Scientist: The surface our binder covers combines strands bearing hydrophobic residues and arginines, a helical patch, and loops carrying acidic side chains. It belongs to a Microbacterium helicase, possibly a single domain of it.

The target is: MRMIDGSDRAEWTIDVGGLSRGDLIARLDACGIHRNPFAEILLADAVFDDAAHETVAVVERSVSDLGFPDGATLPDVFGAAARHGLGLCPPITAPYLRLATLDQASAPDSILSTGRAPTGSLHVASPPLRADHDYPKGFYLRVIDGVPWLRGYRCDDEYVLSPGDRLAFRVLGSGPNS

The starting minibinder, which contacts it through two helices, is: SKEEKLRVLRSELAELREDFAEFEELIERAEKGDKKAAKQLKFKAKDIIIQLVSFLKRVEKVLSE

Here is the predicted structure of the unmutated complex.
Amino acid sequence: MRMIDGSDRAEWTIDVGGLSRGDLIARLDACGIHRNPFAEILLADAVFDDAAHETVAVVERSVSDLGFPDGATLPDVFGAAARHGLGLCPPITAPYLRLATLDQASAPDSILSTGRAPTGSLHVASPPLRADHDYPKGFYLRVIDGVPWLRGYRCDDEYVLSPGDRLAFRVLGSGPNS
Amino acid sequence: SKEEKLRVLRSELAELREDFAEFEELIERAEKGDKKAAKQLKFKAKDIIIQLVSFLKRVEKVLSE
Repeated sequence: MRMIDGSDRAEWTIDVGGLSRGDLIARLDACGIHRNPFAEILLADAVFDDAAHETVAVVERSVSDLGFPDGATLPDVFGAAARHGLGLCPPITAPYLRLATLDQASAPDSILSTGRAPTGSLHVASPPLRADHDYPKGFYLRVIDGVPWLRGYRCDDEYVLSPGDRLAFRVLGSGPNS
Repeated sequence: SKEEKLRVLRSELAELREDFAEFEELIERAEKGDKKAAKQLKFKAKDIIIQLVSFLKRVEKVLSE
């Protein structure tokens, strides 16, 4: 597994799946990755049981990169991603991306490295597992003062993400990038 | 170790500070007439409560050693 670091538009190619839920959780624990209550709820979903392995190319984009200088809702952001050749990551992606990003030192321009209110959280754009808004919508990733987190969040379809909020999307298509 | 547990607690506190800052921004937008932001206040408040309960449990873990 290899990560390309140092860019707001970094591209990663990562392996997702191939572990049982128990093995995945054991690896998260062994790496000192902490979780909030919403992440625990998501990880309990059956989608994590013996998920098949696949390789996923992931890129990071801000809400403003997708054409929303004043912010946008999650459905609007997901819709705009398609027009940029981007799609949603598999539902199981965030824990594997969290593991893959442990090789990354805190970026020098990341607010996470300064301990201030972070703008460097990375949402993982995956299809919601359930339509119920009380059920967590998905995961986001953070490193704060050297502590890696896999976190879940809730929101409804009217919540507005800020222009600086960042999301990981799946790269669509098979054409050459250059 | 207790030092590691306190570091984790501090990092969780940093998340809570961000949650409250976001809540304040929702209030500001609601004051400017943003009805979507106003509807989010209850939703976000419930999220903060859930995360405060988690924070308390982590404090208890630190103190139990």

Colleague: Every structure and outcome we discuss is computed, and none is measured. Substitutions are always in the binder, and their contact partners in the target. Each design builds on the incumbent, the best so far.

Scientist: Q40, on helix 2, hydrogen-bonds to D156 and rests against Y159. What does Q40H do?

Colleague: It ranks higher and becomes the incumbent. Histidine keeps both contacts and adds E158, while binder K39 gains a salt bridge to D156. The ring probably fits this acidic loop better.

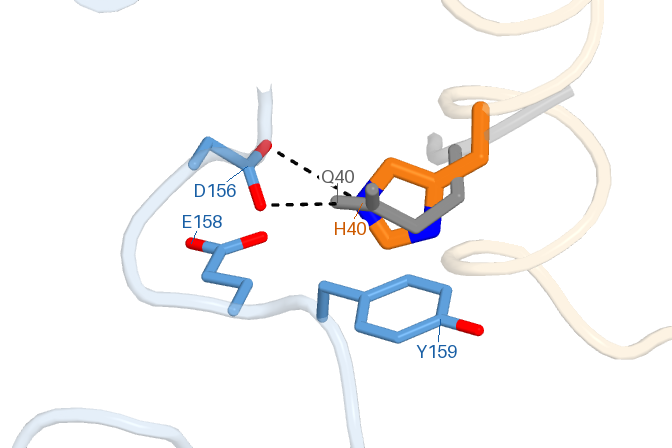
Q40H is shown with the old side chain gray, the new one orange, and target D156, E158 and Y159 blue. Only one of the repeated predictions is pictured each time, with dashes for its possible hydrogen bonds; the discussion ignores those that don't recur across predictions.

Scientist: And E18D/Q51D? E18 pairs with R142, while Q51 touches target F38 and hydrogen-bonds to R151.

Colleague: That is expected to reduce affinity sharply. D18 keeps its bridge, but D51 only grazes its neighbours, and binder F43 loses a backbone hydrogen bond to R154. Shorter reach may matter, though neither substitution is isolated.

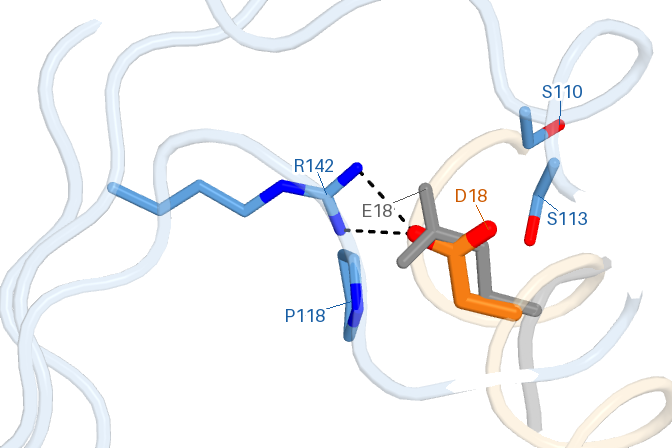
E18D is shown with target P118 and R142.

Scientist: What about Q51D with a change at L26, which has no steady contact, in L26F/Q51D?

Colleague: It ranks far lower. F26 meets Y159 and D51 pairs with R151, but binder K39 loses its bridge to D156. These contacts hardly explain so large a drop.

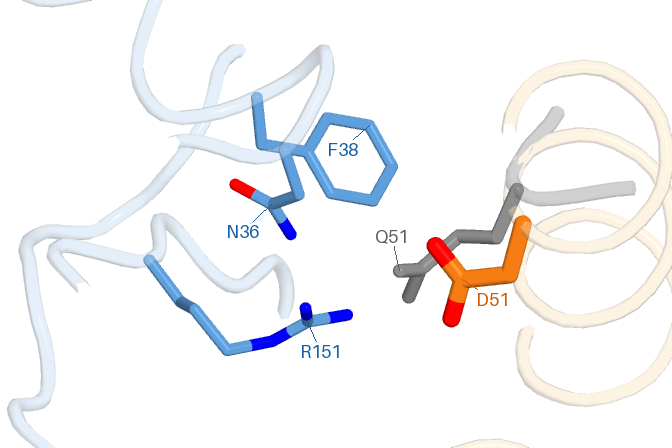
Q51D is shown with target N36, F38 and R151.

Scientist: K36 lacks a steady partner, while F43 lies against R154 and C155. How does K36R/F43M fare?

Colleague: It ranks about the same, so the incumbent stays. R36 brushes the target, and M43 keeps the packing without the backbone bond, suggesting the ring is dispensable.

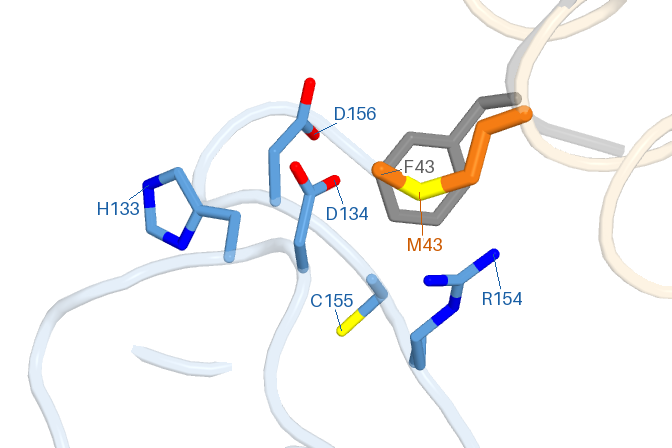
F43M is shown with target R154 and C155.

Scientist: R7, on helix 1, touches V147 and hydrogen-bonds to the D145 backbone. What of R7F?

Colleague: It is predicted to diminish binding greatly. Phenylalanine cannot donate that bond and scarcely reaches V147, so a long polar side chain seems preferable.

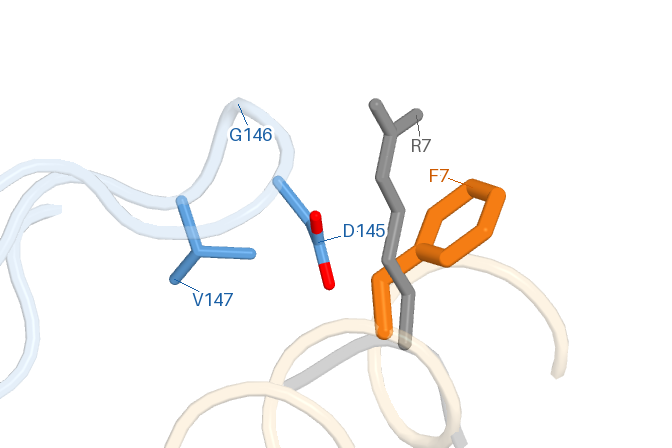
R7F is shown with target D145 and V147.

Scientist: E12 leans on W149, and E18 bridges to R142. What happens with E12D/E18G?

Colleague: Predicted binding is essentially unchanged, and neither is kept. D12 retains W149 and pairs with R151, and binder R58 reaches W149. Those gains may offset the lost bridges from E18 to R142 and K39 to D156.

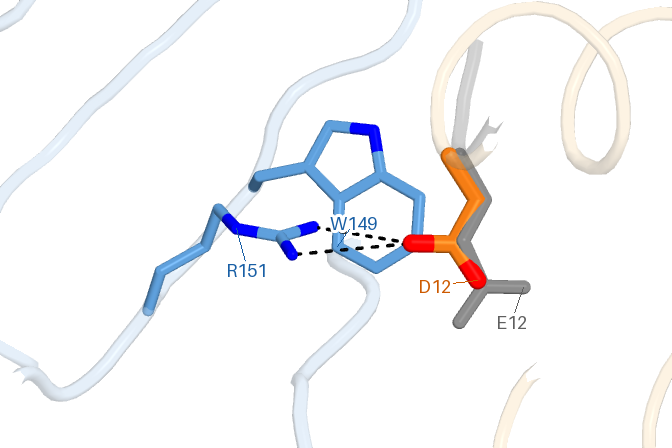
E12D is shown with target W149 and R151.

Scientist: And K39Q/F43V? K39 pairs with D156 and E158, and F43 covers R154 and C155.

Colleague: That is expected to hurt. Q39 only skims E158, and V43 has no steady contact. Lost charge pairing, lost packing or both could be responsible.

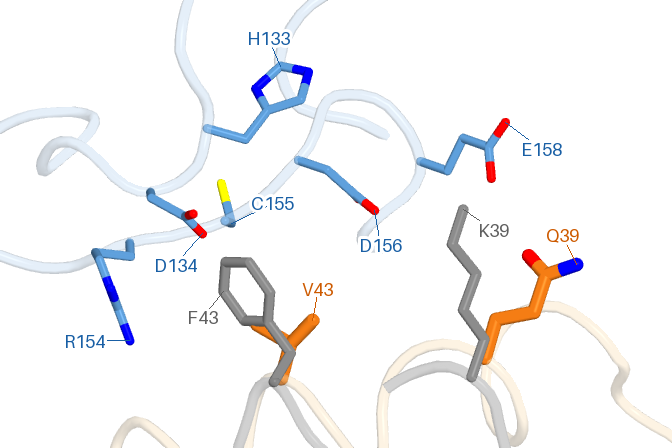
K39Q/F43V is shown with target R154, C155, D156 and E158.

Scientist: I50 sits against target P37 and F38. How does I50T compare?

Colleague: It ranks lower. Threonine touches both, but its smaller, more polar side chain probably suits that hydrophobic patch less.

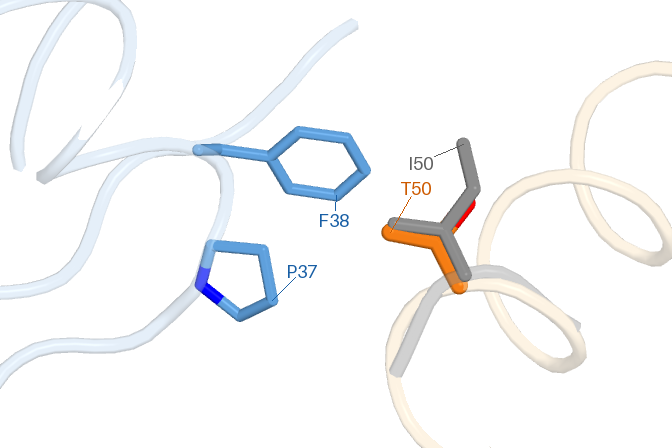
I50T is shown with target P37 and F38.

Scientist: S11 nestles against I144 and V147 and hydrogen-bonds to W149, while K46 grazes R154. What about S11N/K46V?

Colleague: The pair is expected to reduce affinity substantially. N11 keeps those contacts and presses on W149, and V46 meets R154, but binder Q51 loses its contacts and K39 its D156 bridge. The larger asparagine may shift the binder, though valine could contribute.

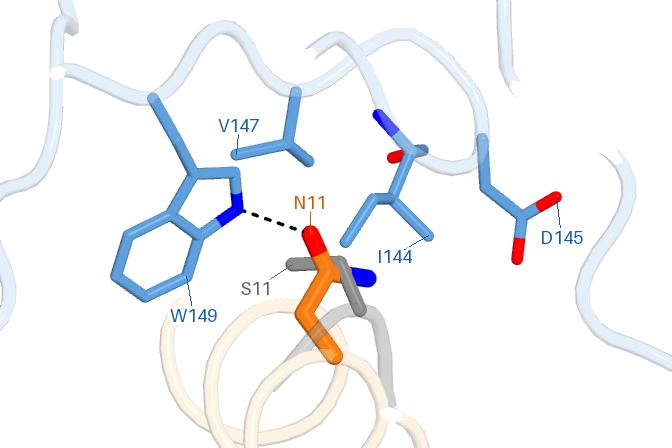
S11N is shown with target I144, V147 and W149.

Scientist: L41 has no steady target contact, and Q51 still meets target F38 and R151. What does L41A/Q51D give?

Colleague: It is predicted to boost binding, and both carry forward. D51 hydrogen-bonds to target N36 and pairs with R151, although binder F43 loses its contacts. Since Q51D also appears in much poorer designs, its effect seems to depend on context. Perhaps A41 lets the helices settle differently.

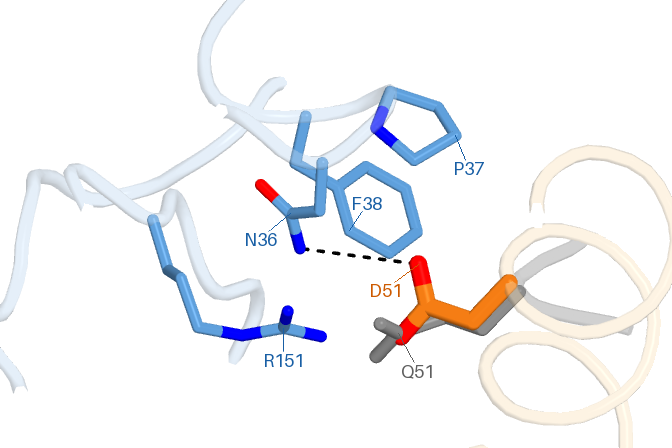
Q51D is shown with target N36, P37, F38 and R151.

Scientist: Consider A14T/E15Q/E18D/L26F. A14 touches I144, E15 hydrogen-bonds to Y140 and bridges to R142 and R151, E18 pairs with R142, and L26 has no steady partner.

Colleague: This ranks higher and becomes the incumbent. T14 keeps I144, D18 keeps R142, and F26 adds packing against Y159. Q15 hydrogen-bonds to Y140 and R142 and lies against R151. Neutral hydrogen bonding and aromatic packing may outweigh the lost bridges, but no single substitution can be credited.

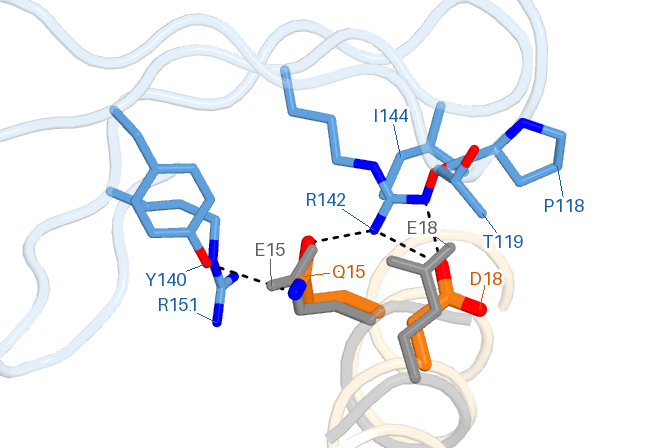
E15Q/E18D is shown with target Y140, R142 and R151.

Scientist: Besides those Q15 contacts, K36 now touches E158, K46 grazes R154, and D47 meets target F38 and pairs with R154. What about Q15N/K36R/K46Q/D47E?

Colleague: It is expected to hurt badly. R36 keeps E158 and Q46 bonds to R154, but N15 loses Y140, E47 loses its bridge, and binder D51 loses target N36. Side-chain length may matter even where the chemistry is conserved.

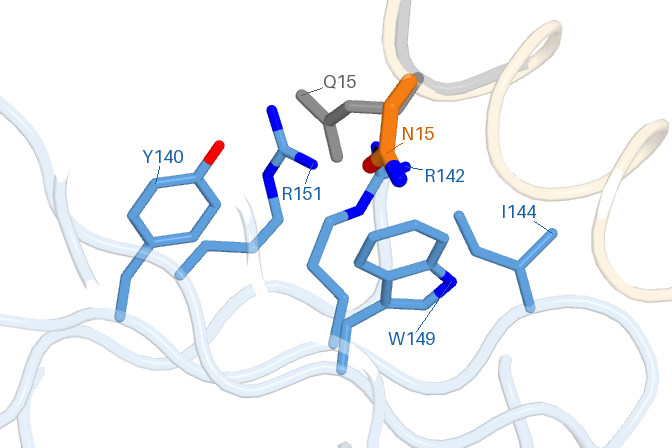
Q15N is shown with target Y140, R142 and R151.

Scientist: And R7K/D19H/K46I/I50V? R7 touches V147, D19 has no steady partner, K46 skims R154, and I50 covers target P37 and F38.

Colleague: That design ranks lower. K7, I46 and V50 keep those contacts, and H19 brushes Y140 and R151. Binder Q15 switches a hydrogen bond from Y140 to R151, and D51 loses target N36. This rearrangement or the smaller valine may be the cost.

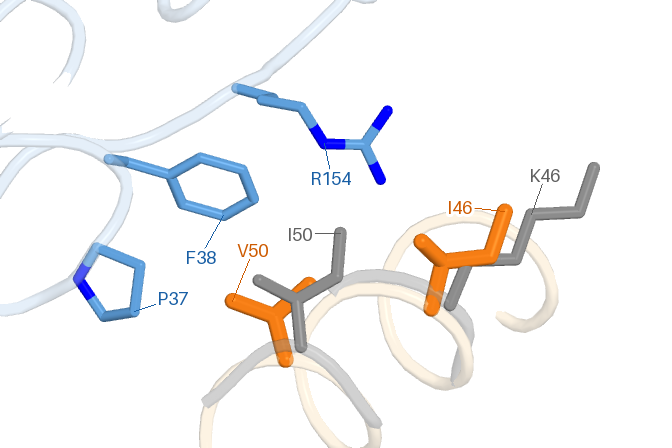
K46I/I50V is shown with target P37, F38 and R154.

Scientist: D18 and D47 pair with R142 and R154, E22 hydrogen-bonds to Y159, and K36 touches E158. How does D18M/E22R/K36E/D47T do?

Colleague: It is predicted to diminish binding severely. The binder cannot be placed reliably, so its contacts are unknown. Removing acids that face arginines while adding one near E158 plausibly spoils the charge match.

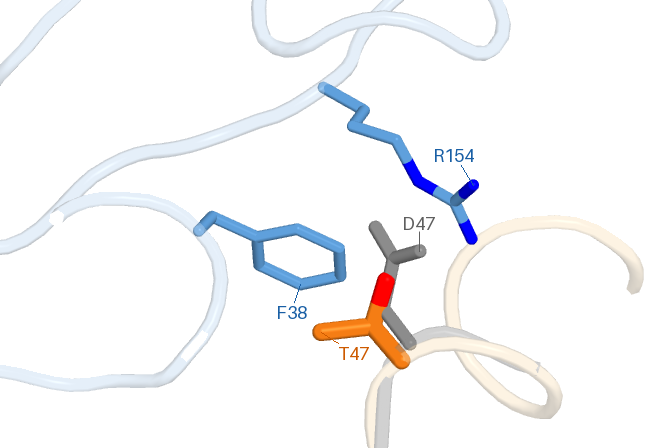
D47T is shown with target F38 and R154, with the variant laid onto the incumbent's pose.

Scientist: What of Q15Y/D18H/H40M/I50Y? Q15 bonds to Y140 and R142, D18 to R142, and H40 to D156, while I50 rests on target P37 and F38.

Colleague: It ranks far lower, again without a trustworthy placement. Bulky tyrosines and lost polar bonds are possible causes.

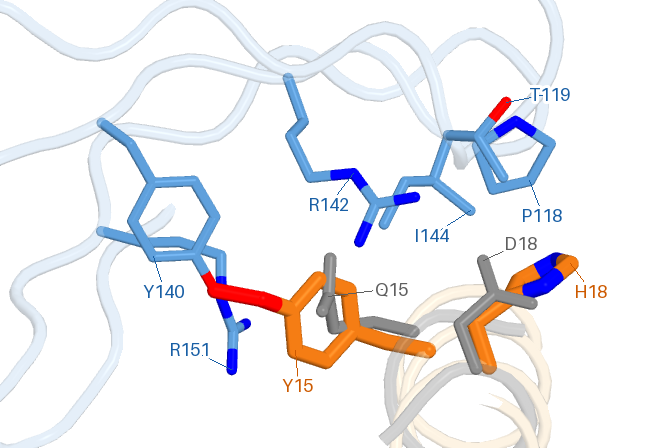
Q15Y/D18H is shown with target Y140, R142 and R151.

Scientist: E12 still leans on W149. What does E12D do alone?

Colleague: It ranks about level, and the incumbent stays. D12 also touches W149, so either acid seems adequate.

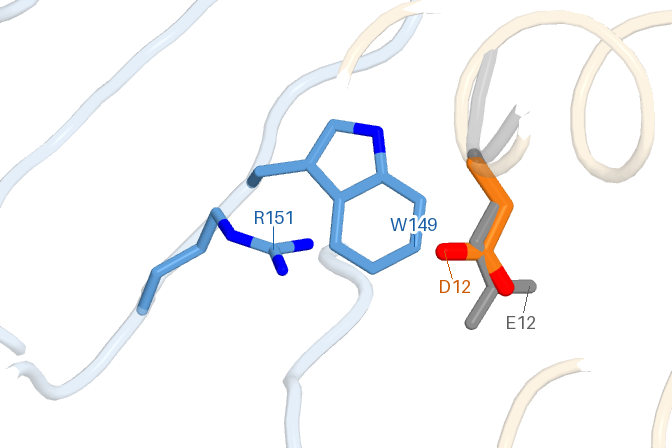
E12D is shown with target W149 and R151.

Scientist: Which design is best overall?

Colleague: The one carrying A14T/E15Q/E18D/L26F/Q40H/L41A/Q51D. It ranks far higher than the start, and its interface is predicted with confidence.

Its sequence is: SKEEKLRVLRSELTQLRDDFAEFEEFIERAEKGDKKAAKHAKFKAKDIIIDLVSFLKRVEKVLSE

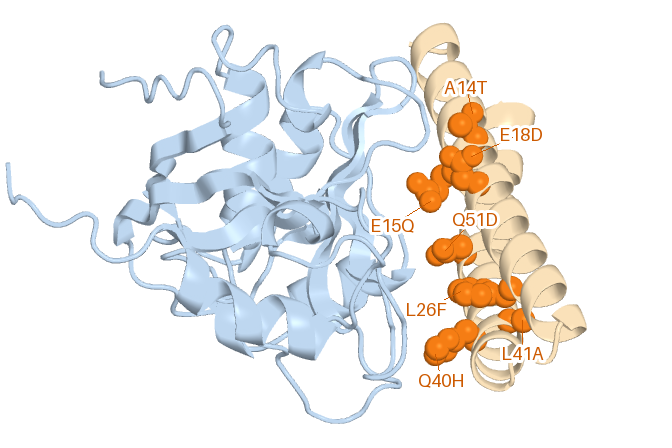
The final complex is shown with the target pale blue, the binder pale orange, and side chains that differ from the start as orange spheres.

Scientist: So what does this target want from a binder?

Colleague: On helix 1, the predictions favor arginine over phenylalanine at 7, small S11 beside I144, V147 and W149, and a polar residue at 15 long enough to reach Y140 and R142. The best design also sets an acid at 18 against R142, with E22 and F26 at Y159.

On helix 2, they favor K39 and H40 at the acidic loop, D47 facing R154, and hydrophobic I50 on target P37 and F38. D51 is favored only in designs that also carry A41. Positions 12 and 43 tolerate some change.

They disfavor shrinking I50, disrupting several charge pairs together, and crowding the interface with large rings, though much of that evidence comes from combined substitutions.